The target was gamma-glutamylcyclotransferase from the TACK group, or possibly one domain of it: MSRREHAVLEGFRLEFNKISSQNPREGYANIVRDPESVVEGILYEIEESDLRKLDKFKGYPSHYRRTRVYVKLDNGERVEAITYIAQPEKVKSGLRPSKEYLSHLLRGSDLLSKEYCEKLKRIPTL

The starting antibody Fv, numbered sequentially along each chain: VH: QVQLQQPGAELVKPGASVKLSCKASGYTFTKQVDHWVKQRPGRGLEWIGRIRSEDGNTKYNEKFKSKATLTVDKPSSTAYMQLSSLTSEDSAVYYCARLESNDSIVYLYWGQGTTLTVSS VL: QAVVTQESALTTSPGETVTLTCRSSTGPVTEGNAANWVQEKPDHLFTGLIGGTSDRLPGVPARFSGSLIGDKAALTITGAQTEDEAIYFCALIFNTGLVFGGGTKLTVL

Every structure and outcome here reflects a computational prediction of the interface rather than a laboratory measurement.

Step 1 made the swap VL T26N in CDR-L1, where the threonine had no stable contact with the target. The variant ranked about the same and was not kept. Asparagine made no lasting contact either.

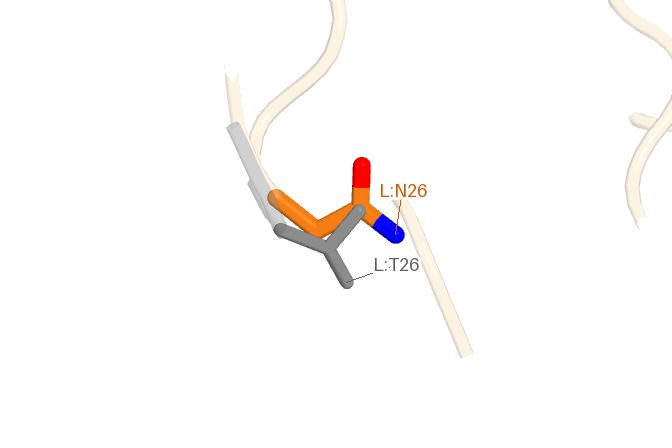
VL T26N, with the old side chain gray and the new one orange; no target residue, blue in other close-ups, is near enough to draw. The close-ups each come from a single predicted structure, whose polar contacts are dashed; some don't hold up in repeat predictions, and the text doesn't count them.

Step 2 combined VH L99Q/D103E with VL N95L, all in the CDR3 loops. VH Leu99 had rested on the target's Pro35, VH Asp103 had paired with its Arg13, and VL Asn95 had touched its Glu10. Predicted affinity hardly moved, and the swaps were dropped. Both VH contacts disappeared while the new VL leucine reached the target's Glu10, Glu36 and Val38, so gains may have offset losses.

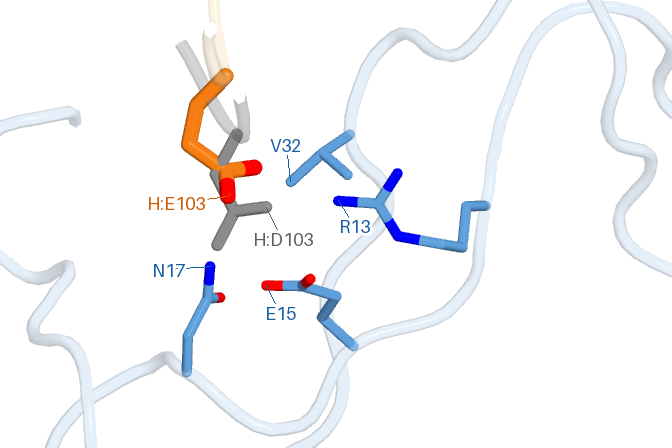
VH D103E with target Arg13, Glu15, Asn17 and Val32.

Step 3 tried VH V106I in CDR-H3, where valine lay against the target's Pro35. The ranking held level, so the starting design stayed. The larger isoleucine also reached target Arg33, without evident benefit.

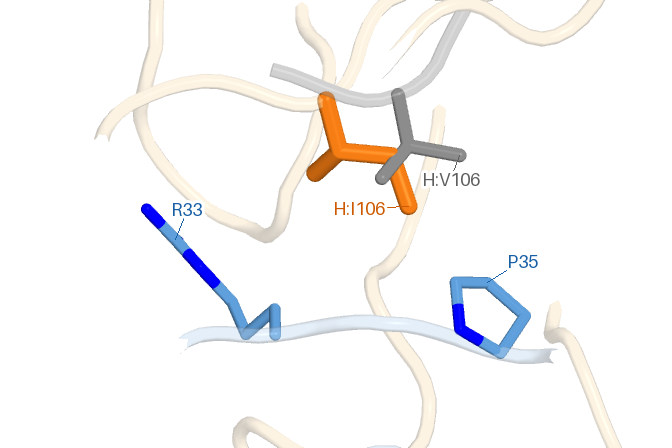
VH V106I with target Arg33 and Pro35.

Step 4 joined VH R50E/R52V to VL T53N. Both CDR-H2 arginines had formed salt bridges with the target's Glu36, while the CDR-L2 threonine grazed its Arg33. The variant ranked far lower, with no reliable binding pose. Removing two positive charges and placing a negative one beside Glu36 was the likely cause, though no swap was tested alone.

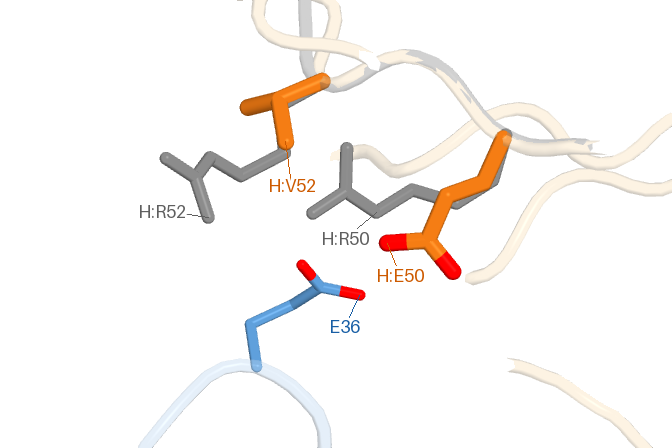
VH R50E/R52V overlaid on the earlier pose, with target Glu36.

In step 5, VL T30Q replaced a CDR-L1 threonine nestled against the target's Val69 and Tyr70. Predicted affinity decreased. Glutamine hydrogen-bonded to the Tyr70 backbone but left Val69, and VL framework residues Gly70 and Asp71 lost their bonds to target Arg68. The longer side chain apparently cost more nearby than its new bond supplied.

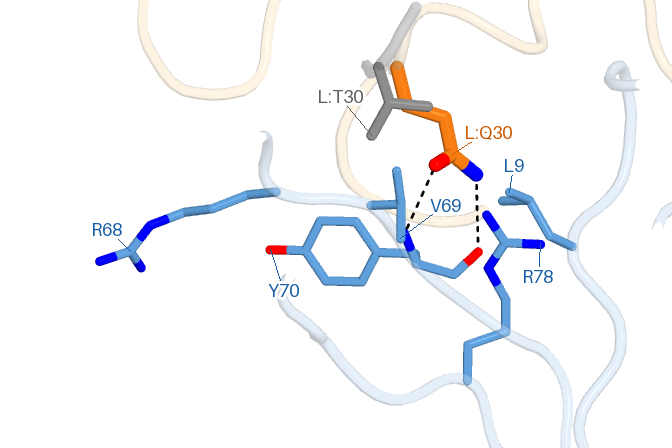
VL T30Q with target Arg68, Val69 and Tyr70.

Step 6 introduced VH S101I at a CDR-H3 serine with no persistent target contact. This variant ranked higher and became the best design so far. Isoleucine settled against the target's Asp34 and Pro35, probably helping by covering the nonpolar proline ring. VL Glu31 also gained a salt bridge to target Arg33, while VH Asp103 lost its own to Arg13.

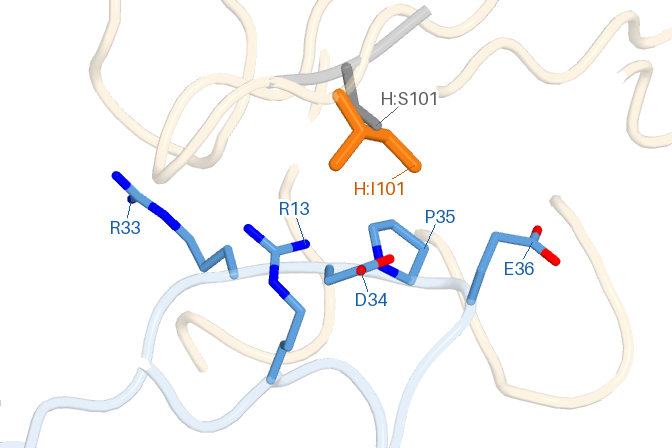
VH S101I with target Arg33, Asp34, Pro35 and Glu36.

Step 7 made VH R52K/I101Y, changing an arginine paired with target Glu36 and the isoleucine on target Asp34 and Pro35. The pair ranked lower than the best design so far. Lysine kept the salt bridge and tyrosine touched the same two residues, but VH Val33, Leu99 and Ser104 lost contacts. Either swap could have disturbed the surrounding fit.

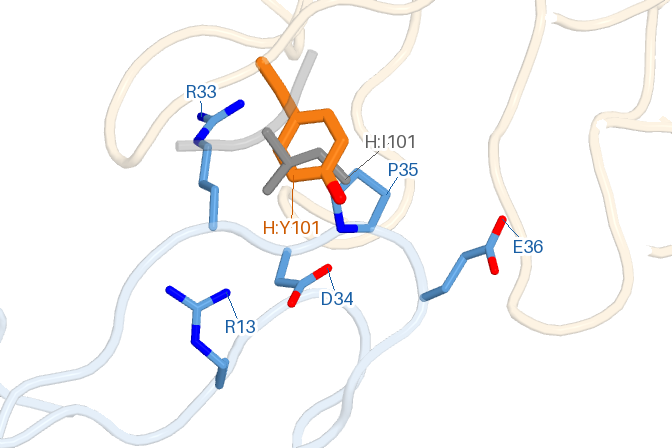
VH I101Y with target Arg33, Asp34, Pro35 and Glu36.

Step 8 tested VH L99R/D103G. The leucine had lain on the target's Pro35, and the aspartate now only brushed its Arg13, Val32 and Arg33. A decrease in predicted affinity followed. Both replacements made only glancing contacts, and VH Lys31 lost its salt bridge to target Asp34. Arginine may have been a poor substitute for nonpolar packing, or glycine may have loosened the loop.

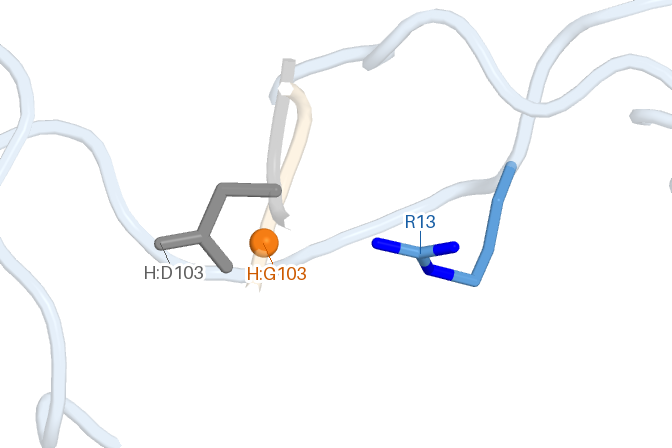
VH D103G with target Arg13.

Step 9 altered CDR-L1 with VL P28V/E31W/A34Y. The proline had touched target Arg68 and Tyr70, and the alanine had skimmed Pro35. The glutamate had formed salt bridges with target Arg33 and Arg65 and a hydrogen bond with Thr67. The design ranked lower. Tyrosine gained contacts with target Gly11, Arg33 and Pro35, but tryptophan kept none of the glutamate's bonds and the pose shifted, perhaps to accommodate the two bulky rings.

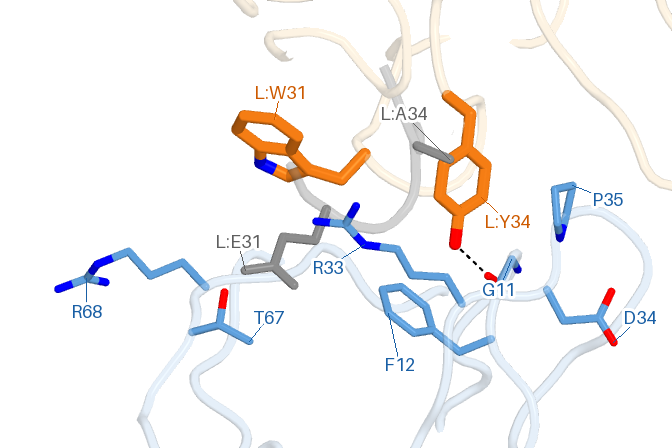
VL E31W/A34Y with target Gly11, Arg33, Pro35, Thr67 and Arg68.

Step 10 paired VH N57D in CDR-H2 with VL T96K in CDR-L3, where neither original residue had a stable target contact. Predicted affinity increased, and both swaps were carried forward. Aspartate still made no lasting contact, whereas lysine lay against the target's Glu36. Added positive charge there plausibly helped, although no salt bridge appeared and the swaps were not separated.

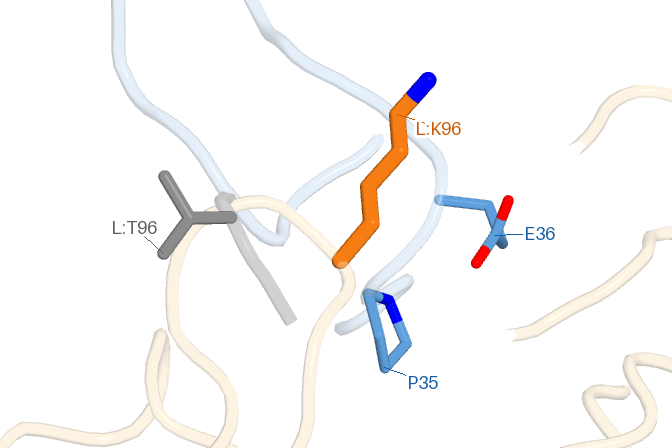
VL T96K, with the old binder overlaid on the new pose, beside target Pro35 and Glu36.

Step 11 brought together VH R50N and VL G32M/S54E. The arginine had paired with target Glu36, the CDR-L1 glycine had sat lightly against target Glu10, Gly11 and Phe12, and the CDR-L2 serine had grazed target Arg33. The ranking fell far below the best design so far, and no dependable pose emerged. The lost charge pair and crowding at the glycine were both possible causes.

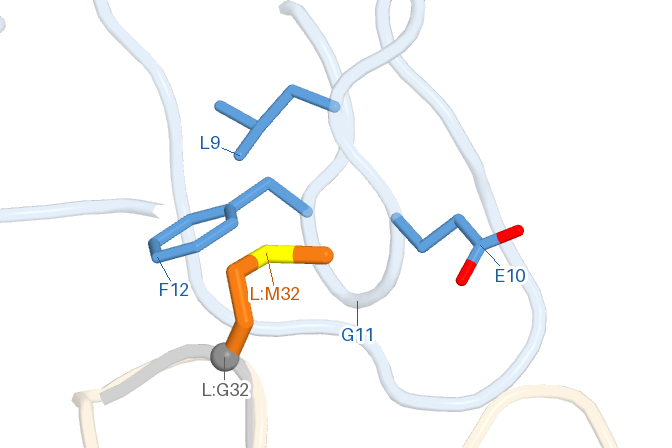
VL G32M overlaid on the earlier pose, with target Leu9, Glu10, Gly11 and Phe12.

Step 12 made VL P28V/E31Y, replacing the proline on target Arg68 and Tyr70 and the glutamate bonded to target Arg65 and Thr67. Predicted affinity decreased sharply. Valine retained only Tyr70, tyrosine merely brushed target Arg33, and the VL framework lost its bonds to Arg68. This side of the interface seemed to have loosened as a whole.

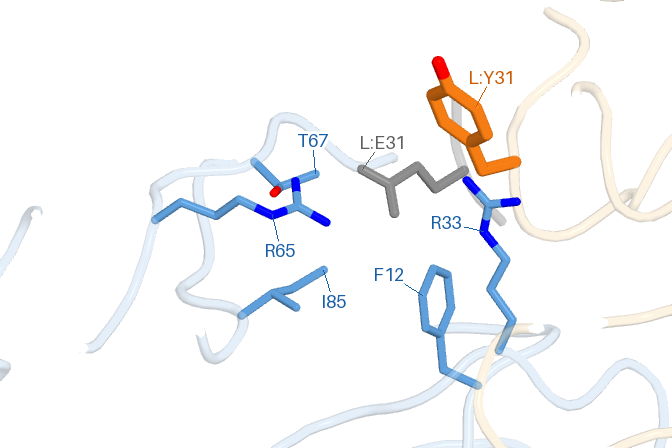
VL E31Y with target Phe12, Arg33, Arg65 and Thr67.

Step 13 tested VL E31Y alone, on the same glutamate that held target Arg65 and Thr67. It ranked far lower, showing that this swap sufficed for a large loss. Tyrosine leaned on target Phe12 and Arg33, but neighboring contacts with Arg68 and Val69 fell away. A neutral ring apparently could not replace a carboxylate anchoring the loop to this basic patch.

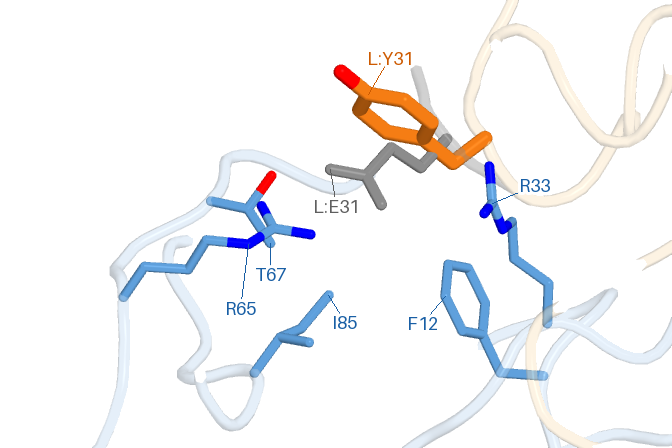
VL E31Y with target Phe12, Arg33, Arg65, Thr67 and Ile85.

Step 14 combined VH V106I with VL K96R/G97A. The valine by now touched target Arg33 and Pro35, the lysine touched Glu36, and the glycine had no stable contact. The combination ranked higher and became the best design so far. Each new residue had the same partners as its predecessor, so these contacts did not explain the gain. Elsewhere, VH Asp103 regained its salt bridge to target Arg13. V106I alone had been neutral in an earlier background, and no single swap could be credited.

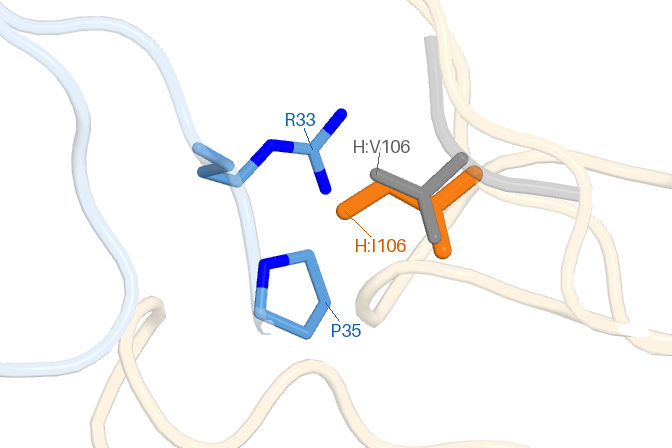
VH V106I with target Arg33 and Pro35.

In step 15, VL G32I replaced the glycine lying lightly against target Glu10, Gly11 and Phe12. The predicted loss of affinity was large. Isoleucine only skimmed Glu10, while VL Pro28 and Thr30 both lost target Arg68. The loop probably needed glycine's small size or backbone freedom.

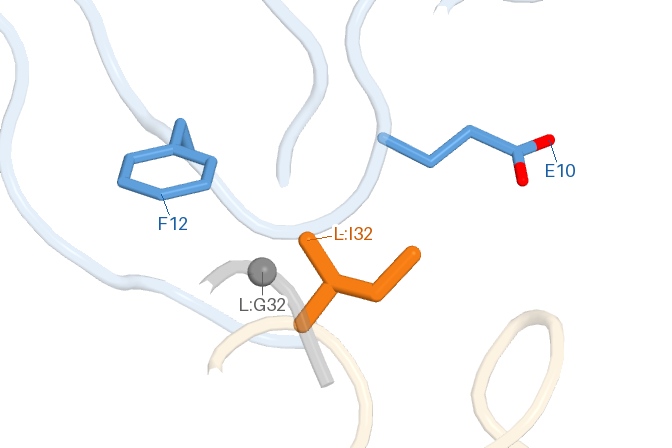
VL G32I with target Glu10 and Phe12.

Step 16 joined VH R52N to VL E31Y/N95K. The arginine had paired with target Glu36, the glutamate had bonded to Arg65 and Thr67, and the asparagine had touched Glu10. This design ranked far lower. Both salt bridges vanished, and the new lysine, though still on Glu10, sat near the like-charged target Lys72. Given step 13, E31Y alone could have accounted for the decline.

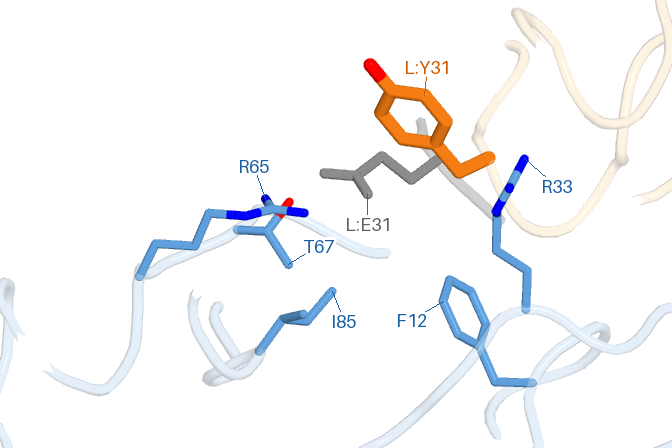
VL E31Y with target Phe12, Arg33, Arg65 and Thr67.

Step 17 tried VL G32P/N95D, changing the glycine near target Glu10, Gly11 and Phe12 and the asparagine on Glu10. Predicted affinity decreased. Proline contacted target Phe12 and Val69, but VL Glu31 lost its hydrogen bond to Thr67, and aspartate placed a negative charge beside Glu10. Backbone restriction, repulsion or both may have been responsible.

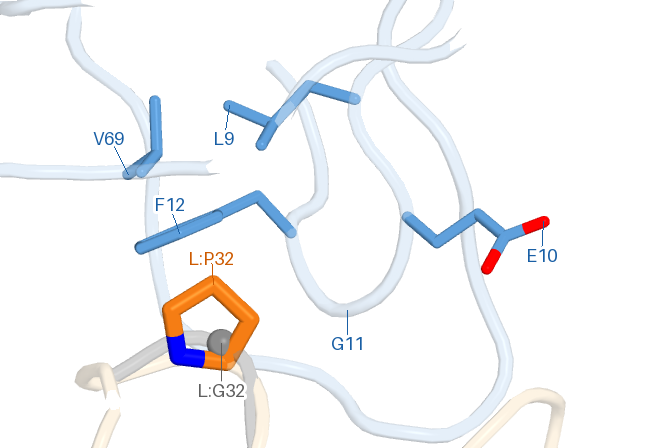
VL G32P with target Glu10, Gly11, Phe12 and Val69.

The best design overall came from step 14. It carried VH N57D/S101I/V106I and VL T96R/G97A, had a confidently predicted interface, and ranked far higher than the start.

Its sequence was: VH: QVQLQQPGAELVKPGASVKLSCKASGYTFTKQVDHWVKQRPGRGLEWIGRIRSEDGDTKYNEKFKSKATLTVDKPSSTAYMQLSSLTSEDSAVYYCARLEINDSIIYLYWGQGTTLTVSS VL: QAVVTQESALTTSPGETVTLTCRSSTGPVTEGNAANWVQEKPDHLFTGLIGGTSDRLPGVPARFSGSLIGDKAALTITGAQTEDEAIYFCALIFNRALVFGGGTKLTVL

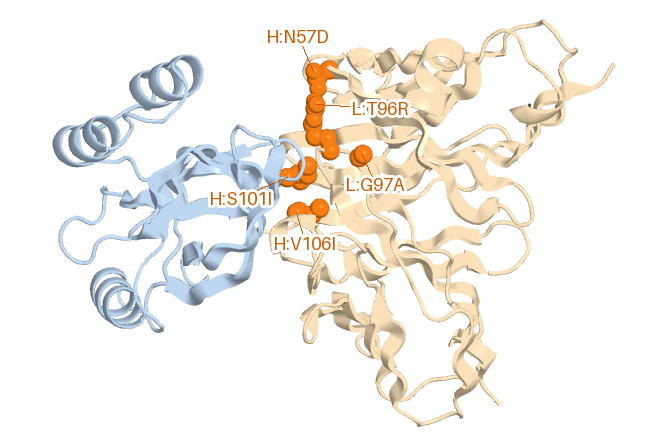
The final complex, target pale blue and binder pale orange, with changed side chains as orange spheres.

On this target, the predictions favored surrounding Glu36 with positive side chains, namely VH Arg50 and Arg52 and VL Arg96. They favored covering the adjacent Pro35 with aliphatic ones: VH Leu99, Ile101 and Ile106 and VL Ile93. The target's arginines were met by acids, with VL Glu31 at Arg65, VL Asp55 at Arg33, VL Asp71 at Arg68 and VH Asp103 at Arg13. Along the target strand from Arg68 to Tyr70, the predictions favored compact VL Pro28 and Thr30, with glycine kept at VL position 32.

The changes to avoid, by these predictions, were an aromatic ring at VL 31, a longer side chain at VL 30 and added bulk at VL 32. Every variant that replaced either CDR-H2 arginine also ranked lower, though always alongside other swaps. A new contact was generally not worth having when it cost the established bonds around it.